# Mutating a minibinder against a Chromobacterium phage tail protein

The target is a phage tail protein from Chromobacterium.

Target sequence: MKFSKKTGCFYPDDIFYSNMPGDLIEVSTEEFNAALARKAGATLDVQNGKLLIGEAPSLSDGQLLDHAKQNKTASIVTAISQLESEQHRATREVLAAILAGRAVADILHDEAGARLLRVESDISQWRAKLSDVSKAQTMAELAAIAA

Starting binder: SYPEEELKKIAKEDPDPEVRKAAQEALDLLKQIKDPKFAVEAILILKRGLRDGKNQIKAFKENGVEPEKIRKFKLKTLQIDVNQLKEIVARQNQ

Structure prediction before any mutation:
């Protein structure tokens, strides 16, 4: 196994390469496995023809909070996106019923209307949680937001 | 990018059943991580693994590496991620 710092990639020995980097070094199987399993944020470097796995920087409390907020935000955005798909379907069903001449009051008591109202309520609740995540200033505040 | 969304796509769509199983196992382990500190660690591991995997697979394809070697590499990187997530779950449960 070989490694190039220039490309950040590993190169198996049993393959022909049309665009072989000029900075290849020999890497043992143990070094390759350690590089794949390195801590997040650790860099790969080459010094004196040898692969070096850098230290992962420690996260400050502020960085930890920022990452945790990003993660919870992504989870909430995904949940809203799934509900928006349901919202589109329910809206089309309600619209089709209106265009077929049905009274809105009757539609809102039917399954299509109930589904639309439930989806709207769920999206509103998730958006409120998203606002709470944005305002959280501590890990404890963030953990209290059920998402 | 969102590691969970990429893992869900892999678990559903990858042509290799072993790769699909490893991606699903990573998703199941991620759900067990409730403490936000451990969840940040888990997400950073998955982000690194997915990014490095994509870069390496792109280099393999550009050099005409056989699909079976690419498949074995994808499986290996996911199994490393799964093992690291198992360690996080174990630490959380102590």
């Amino acid at each position: 196994m070989k490694f190039s710092k220039k490309t950040g990639c590993f190169y198996p020995d049993d393959i022909f390469y049309s665009n072989m980097p000029g900075d290849l070094i020999e890497v043992s199987t143990e070094e390759f496995n350690a590089a794949l399993a390195r801590k997040a944020g650790a860099t790969l470097d080459v010094q004196n023809g040898k692969l070096l796995i850098g230290e992962a920087p420690s996260l400050s409390d502020g960085q930890l909070l920022d990452h945790a907020k990003q993660n919870k935000t992504a989870s909430i955005v995904t949940a809203i996106s799934q509900l928006e798909s349901e919202q589109h379907r329910a809206t089309r069903e309600v619209l089709a019923a209106i265009l077929a001449g049905r009274a809105v009051a009757d539609i809102l008591h039917d399954e299509a209307g109930a589904r639309l109202l439930r989806v709207e309520s769920d999206i509103s609740q998730w958006r409120a949680k998203l606002s709470d995540v944005s305002k959280a200033q501590t890990m404890a505040e963030l953990a209290a937001i059920a998402a | 990018s969102y590691p969970e969304e990429e893992l869900k796509k892999i678990a559903k769509e990858d042509p290799d059943p072993e790769v699909r199983k490893a991606a699903q196992e990573a998703l199941d382990l991620l759900k067990q991580i409730k403490d936000p500190k451990f969840a940040v660690e888990a997400i950073l591991i998955l982000k690194r693994g997915l990014r490095d995997g994509k870069n390496q697979i792109k280099a393999f394809k550009e050099n005409g590496v056989e699909p079976e070697k690419i498949r074995k590499f994808k499986l290996k990187t996911l199994q490393i991620d799964v093992n690291q997530l198992k360690e996080i779950v174990a630490r959380q449960n102590q």

All structures and outcomes here are computed by a structural model, so they are plausible but unmeasured.

## Y to F at position 2

Problem: Binder Y2, in a loop, rests against target A74. Is Y to F a predicted upgrade?

Solution: No, more of a sidegrade. F2 keeps no steady contact, suggesting that this one matters little. The starting design stays.

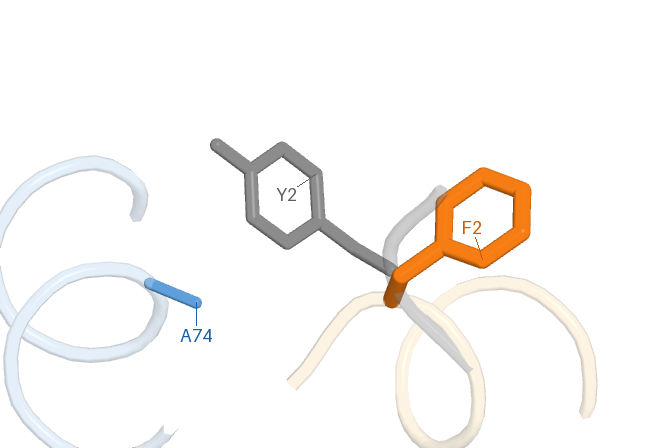
Y to F at position 2 near target A74, with the old side chain gray, the new one orange and target residues blue. These views use one predicted model apiece and draw its polar contacts as dashes; the text goes by what most predictions agree on, which may be fewer bonds.

## I to S at position 43, L to I at 44, K to Q at 47, I to M at 80

Problem: Binder I43 packs against target N71, and I80 against target L36 and A37, while L44 and K47 only graze the target. What do these mutations do to the modelled interaction?

Solution: They loosen it and are dropped. S43 and Q47 hydrogen-bond to target N71, I44 meets target A40 and H67, and M80 keeps the old partners. Packing lost elsewhere may outweigh these gains.

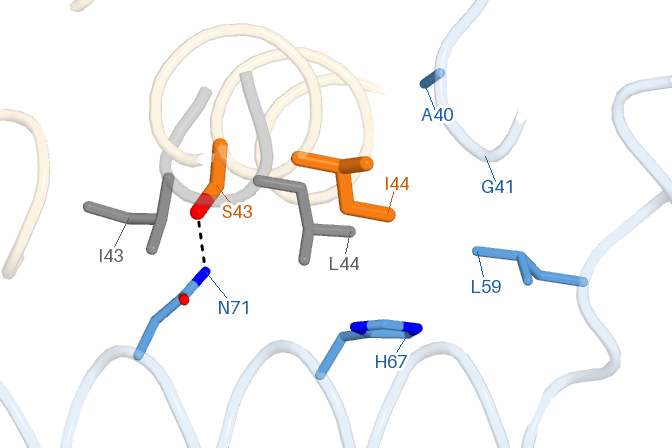
L to I at position 44 and I to S at 43, with target A40, H67 and N71.

## L to A at position 44, Q to M at 56, K to M at 76, T to A at 77

Problem: Binder Q56 lies against target C9 and F10, hydrogen-bonding to the F10 backbone. Binder K76 bonds to target N33 and, like T77, touches target L36; L44 contributes little contact. Is this candidate predicted to be the better binder?

Solution: No, predicted far worse, with no reliable placement on the target. Removing polar groups and bulk together may be responsible.

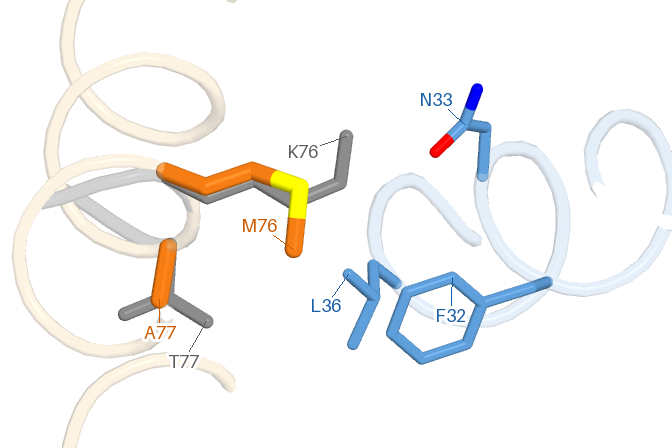
K to M at position 76 and T to A at 77, overlaid on the earlier pose beside target F32, N33 and L36.

## L to A at position 44, R to K at 51, Q to E at 56, F to Y at 60

Problem: Binder L44 skims the target, R51 sits near like-charged target R38, Q56 bonds to target F10, and F60 covers target P12. Does this candidate retain less predicted affinity than the best design so far?

Solution: Yes, far less, and its pose is uncertain. Glutamate cannot donate hydrogen bonds as glutamine does, which is one possible cause.

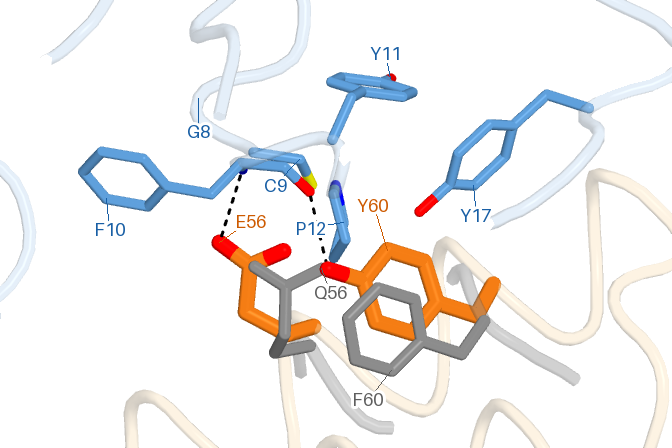
Q to E at position 56 and F to Y at 60, with target C9, F10 and P12.

## A to L at position 59

Problem: Binder A59, on helix 3, touches target C9. Does A to L gain or lose predicted affinity?

Solution: It gains affinity and becomes the best design so far. Leucine reaches target Y11 as well as C9, probably burying more of this nonpolar strand surface.

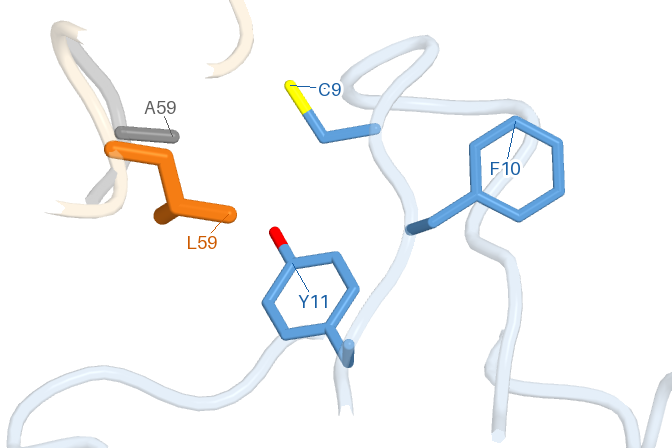
A to L at position 59, with target C9, F10 and Y11.

## D to Q at position 52

Problem: Binder D52 forms a salt bridge with target R38. Does D to Q cost anything in predicted binding?

Solution: No cost; binding holds. Q52 only brushes target L36 and R38, so the bridge appears dispensable. With no gain, D52 stays.

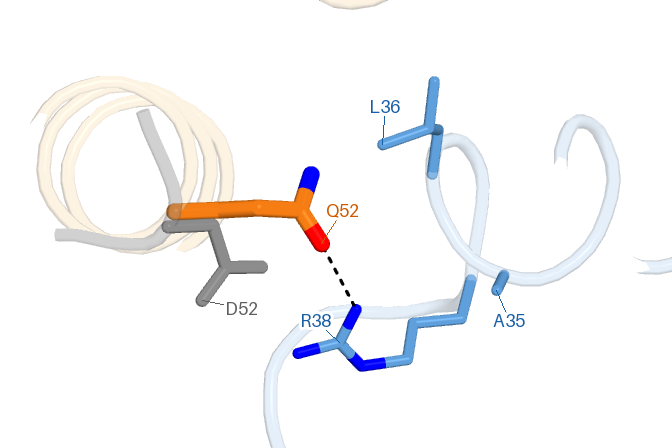
D to Q at position 52, with target L36 and R38.

## K to E at position 9, F to H at 60, I to N at 80, Q to E at 84

Problem: Binder F60 covers target P12 and I15, I80 meets target L36 and A37, and Q84 bonds to the target A37 backbone. Binder K9 has no steady partner. Is this set a predicted upgrade?

Solution: No, a large downgrade. H60 turns to target Y17, N80 bonds to the target L36 backbone, and E84 loses its hydrogen bond. Polar groups probably replace the nonpolar packing poorly.

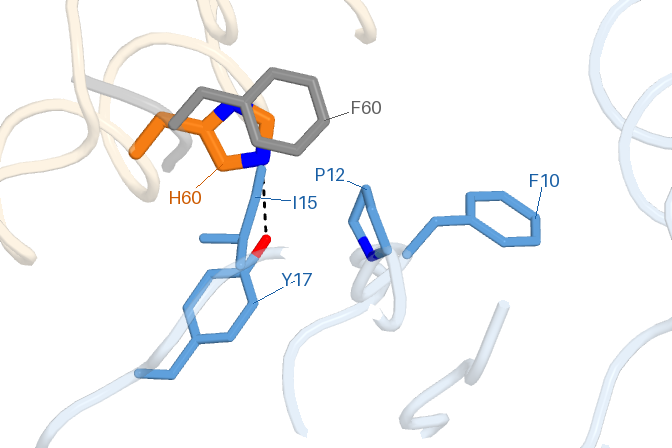
F to H at position 60, with target P12, I15 and Y17.

## E to D at position 5

Problem: Binder E5, on helix 1, hydrogen-bonds to target T78. What does E to D do to the modelled interaction?

Solution: Nothing notable; the interaction holds. The shorter D5 touches target T78 without bonding, suggesting that the bond adds little. E5 stays.

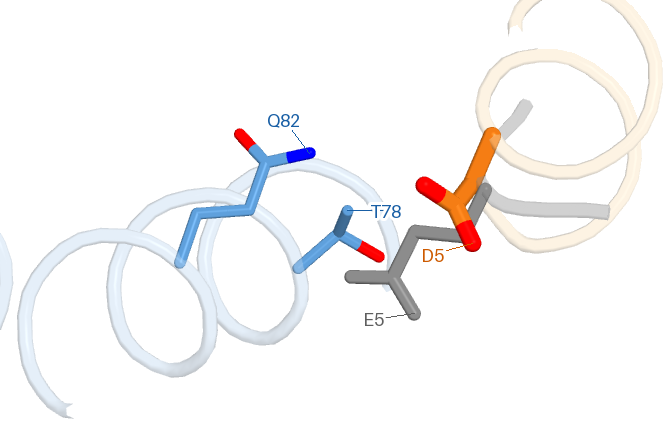
E to D at position 5, with target T78 and Q82.

## P to L at position 36

Problem: Binder P36, on helix 3, sits against target M139 and A143. Is the P to L candidate predicted to be the better binder?

Solution: Yes, predicted better, and it is carried forward. Leucine keeps those partners and adds target L142, likely filling this hydrophobic patch more completely.

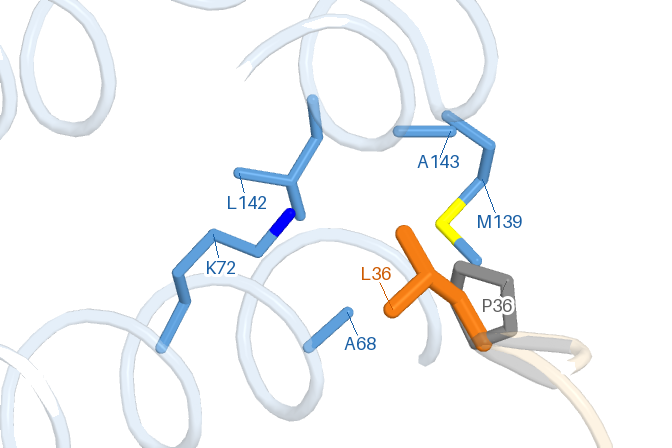
P to L at position 36, with target M139, L142 and A143.

## Y to N at position 2, I to L at 45, R to Q at 48, E to K at 68

Problem: Binder R48 lies along target R38 and bonds to its backbone. Binder I45 grazes target A40, while Y2 and E68 have no steady partners. Does this candidate retain less predicted affinity than the best design so far?

Solution: No, it holds more, and all these mutations are kept. Q48 bonds to the backbone of target K39 and G41, and L45 settles against target A40; N2 and K68 make little or no contact. A neutral amide may suit this positively charged loop, though no mutation can be credited alone.

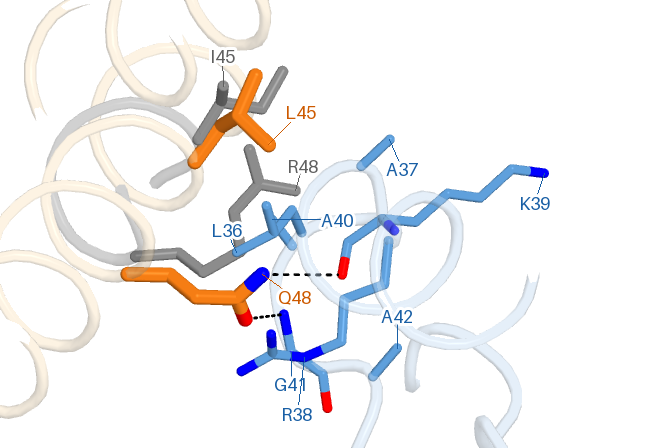
R to Q at position 48 and I to L at 45, with target R38, K39, A40 and G41.

## R to A at position 51

Problem: Binder R51 is close to target R38, another positive charge. Does R to A gain or lose predicted affinity?

Solution: Neither; affinity is about unchanged. A51 has no steady contact, and any repulsion it relieves is probably mild. R51 stays.

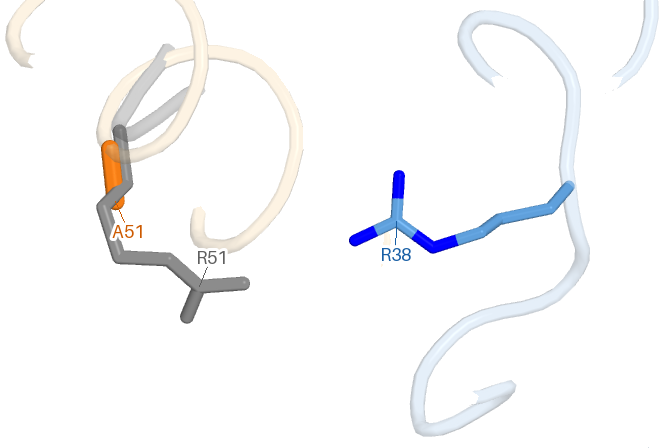
R to A at position 51, with target R38.

## L to F at position 36, L to I at 59, F to K at 60, Q to Y at 84

Problem: Binder L36 meets target M139, L142 and A143; binder L59, target C9 and Y11; and binder F60, target P12 and I15. Binder Q84 bonds to the backbone of target A37 and R38. Do these mutations cost any predicted binding?

Solution: Yes, much is lost. The pose shifts, and F36 moves toward target L64 and L65. I59 loses target Y11, K60 turns to target F10 and Y17, and Y84 forfeits the backbone bonds. Side-chain shape likely matters alongside hydrophobicity.

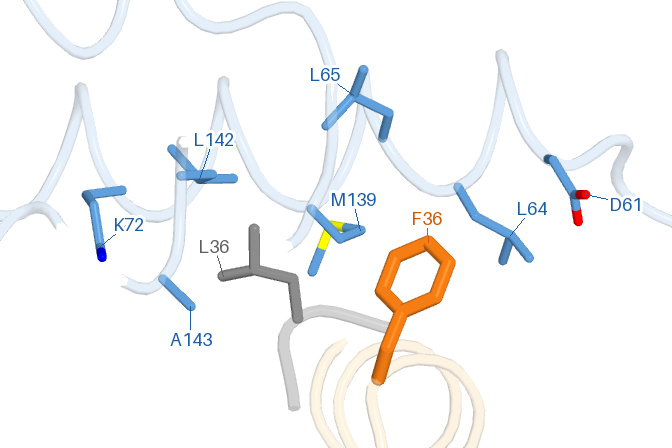
L to F at position 36, with target L64, L65, M139, L142 and A143.

## K to L at position 47, Q to T at 48, D to E at 52, K to A at 76

Problem: Binder K47 skims target Q70, Q48 bonds to target K39 and G41, D52 pairs with target R38, and K76 contacts target F32, N33 and L36. Is this set a predicted upgrade?

Solution: No, a steep downgrade. E52 preserves the salt bridge, but T48 only grazes target R38, and L47 and A76 lack steady contacts. Lost reach at 48 and 76 is a plausible cause.

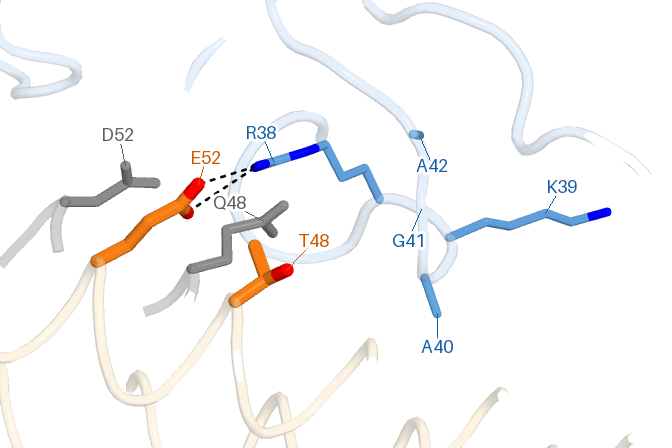
Q to T at position 48 and D to E at 52, with target R38, K39 and G41.

## Q to M at position 48, Q to K at 56, L to I at 59, I to Q at 80

Problem: Binder Q48 and Q56 bond to target backbone, while binder L59 and I80 pack against target Y11 and L36 respectively. What do these mutations do to the modelled interaction?

Solution: They loosen it greatly, leaving no dependable pose. Replacing both amides while disturbing nonpolar packing may remove too much support.

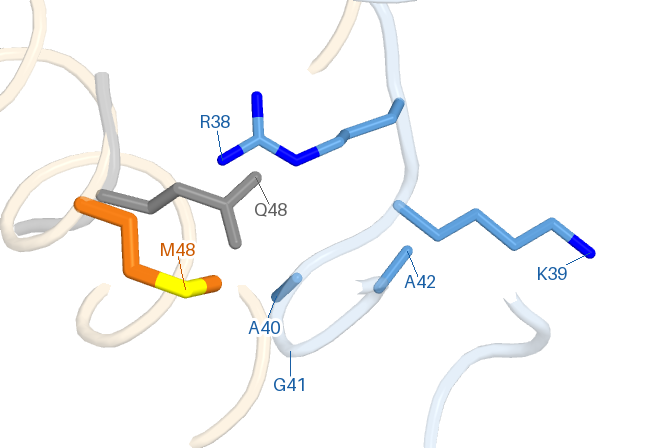
Q to M at position 48, overlaid on the earlier pose beside target R38, K39 and G41.

## E to L at position 5, E to R at 41, N to D at 63, F to H at 73

Problem: Binder E5 brushes target T78, E41 has no steady partner, N63 contacts target Y17 and S18, and F73 rests on target F32. Is this candidate predicted to be the better binder?

Solution: No, predicted far worse. R41 reaches target P57 and L59, and D63 adds a bond to target S18. However, H73 hardly meets target F32, and binder L36 leaves the target M139 patch. The lost hydrophobic packing may dominate.

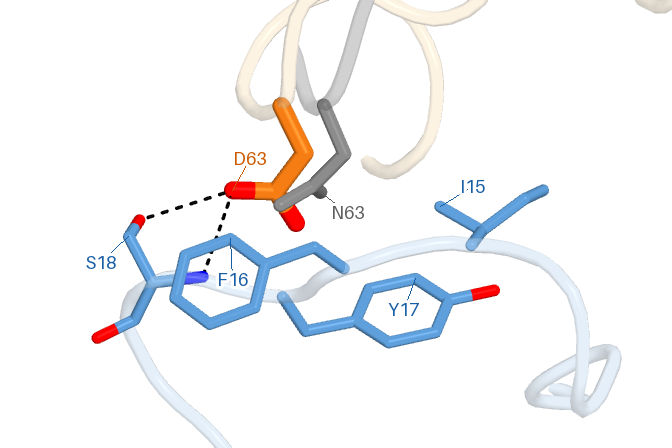
N to D at position 63, with target Y17 and S18.

## Q to G at position 48

Problem: Binder Q48 lies against target R38 and bonds to the backbone of target K39 and G41. Does Q to G leave less predicted affinity than the best design so far has?

Solution: Yes, far less. G48 has no steady contact, and binder L36 slips off target L142 and A143. This lone mutation suggests that the side chain anchors the binder, although glycine may also weaken the helix.

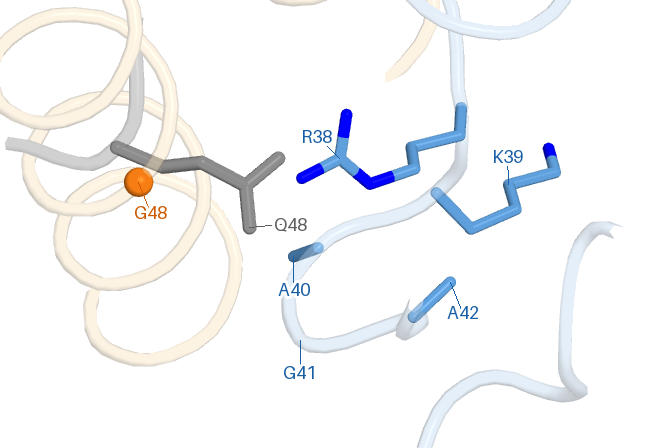
Q to G at position 48, with target R38, K39 and G41.

## N to Y at position 2, D to F at 52, Q to Y at 56, I to V at 80

Problem: Binder N2 grazes target A74 and T78, D52 pairs with target R38, Q56 bonds to target F10, and I80 meets target L36 and A37. Does this candidate gain or lose predicted affinity?

Solution: It loses heavily, and the model cannot place it reliably. The rings at 52 and 56 may crowd the interface, though no pose confirms this.

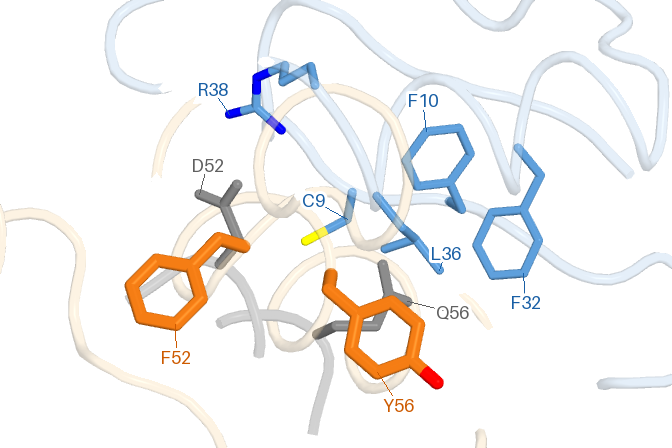
Q to Y at position 56 and D to F at 52, overlaid on the earlier pose beside target C9, F10 and R38.

## What this target wants from a binder

The best design carries A to L at position 59, P to L at 36, Y to N at 2, I to L at 45, R to Q at 48 and E to K at 68. It is predicted to bind far better than the starting design.

Final binder: SNPEEELKKIAKEDPDPEVRKAAQEALDLLKQIKDLKFAVEAILLLKQGLRDGKNQIKLFKENGVEPKKIRKFKLKTLQIDVNQLKEIVARQNQ

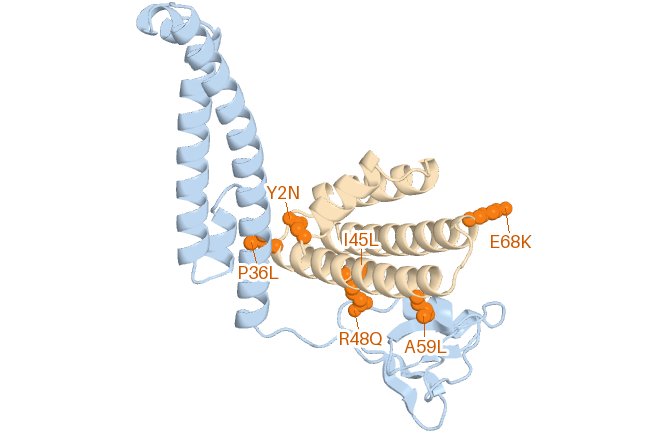
The final complex, with the target pale blue, the binder pale orange and side chains that differ from the start as orange spheres.

The predictions favor an interface carried by binder helices 3 and 4. Leucine suits position 36, against target M139, L142 and A143, and position 59, against target C9 and Y11; each helps on its own. Position 48 favors glutamine, which reaches the backbone of the target's K39 to G41 loop.

With less certainty, because these positions change only in groups, the predictions favor keeping binder Q56 and Q84 for backbone hydrogen bonds, F60, F73 and I80 for nonpolar packing, and K76 for its reach to target N33. Every candidate that replaces Q56 loses its reliable pose.

Positions 2, 5, 51 and 52 tolerate the single mutations tried. The predictions argue against shortening position 48 and against trading hydrophobic packing for extra hydrogen bonds.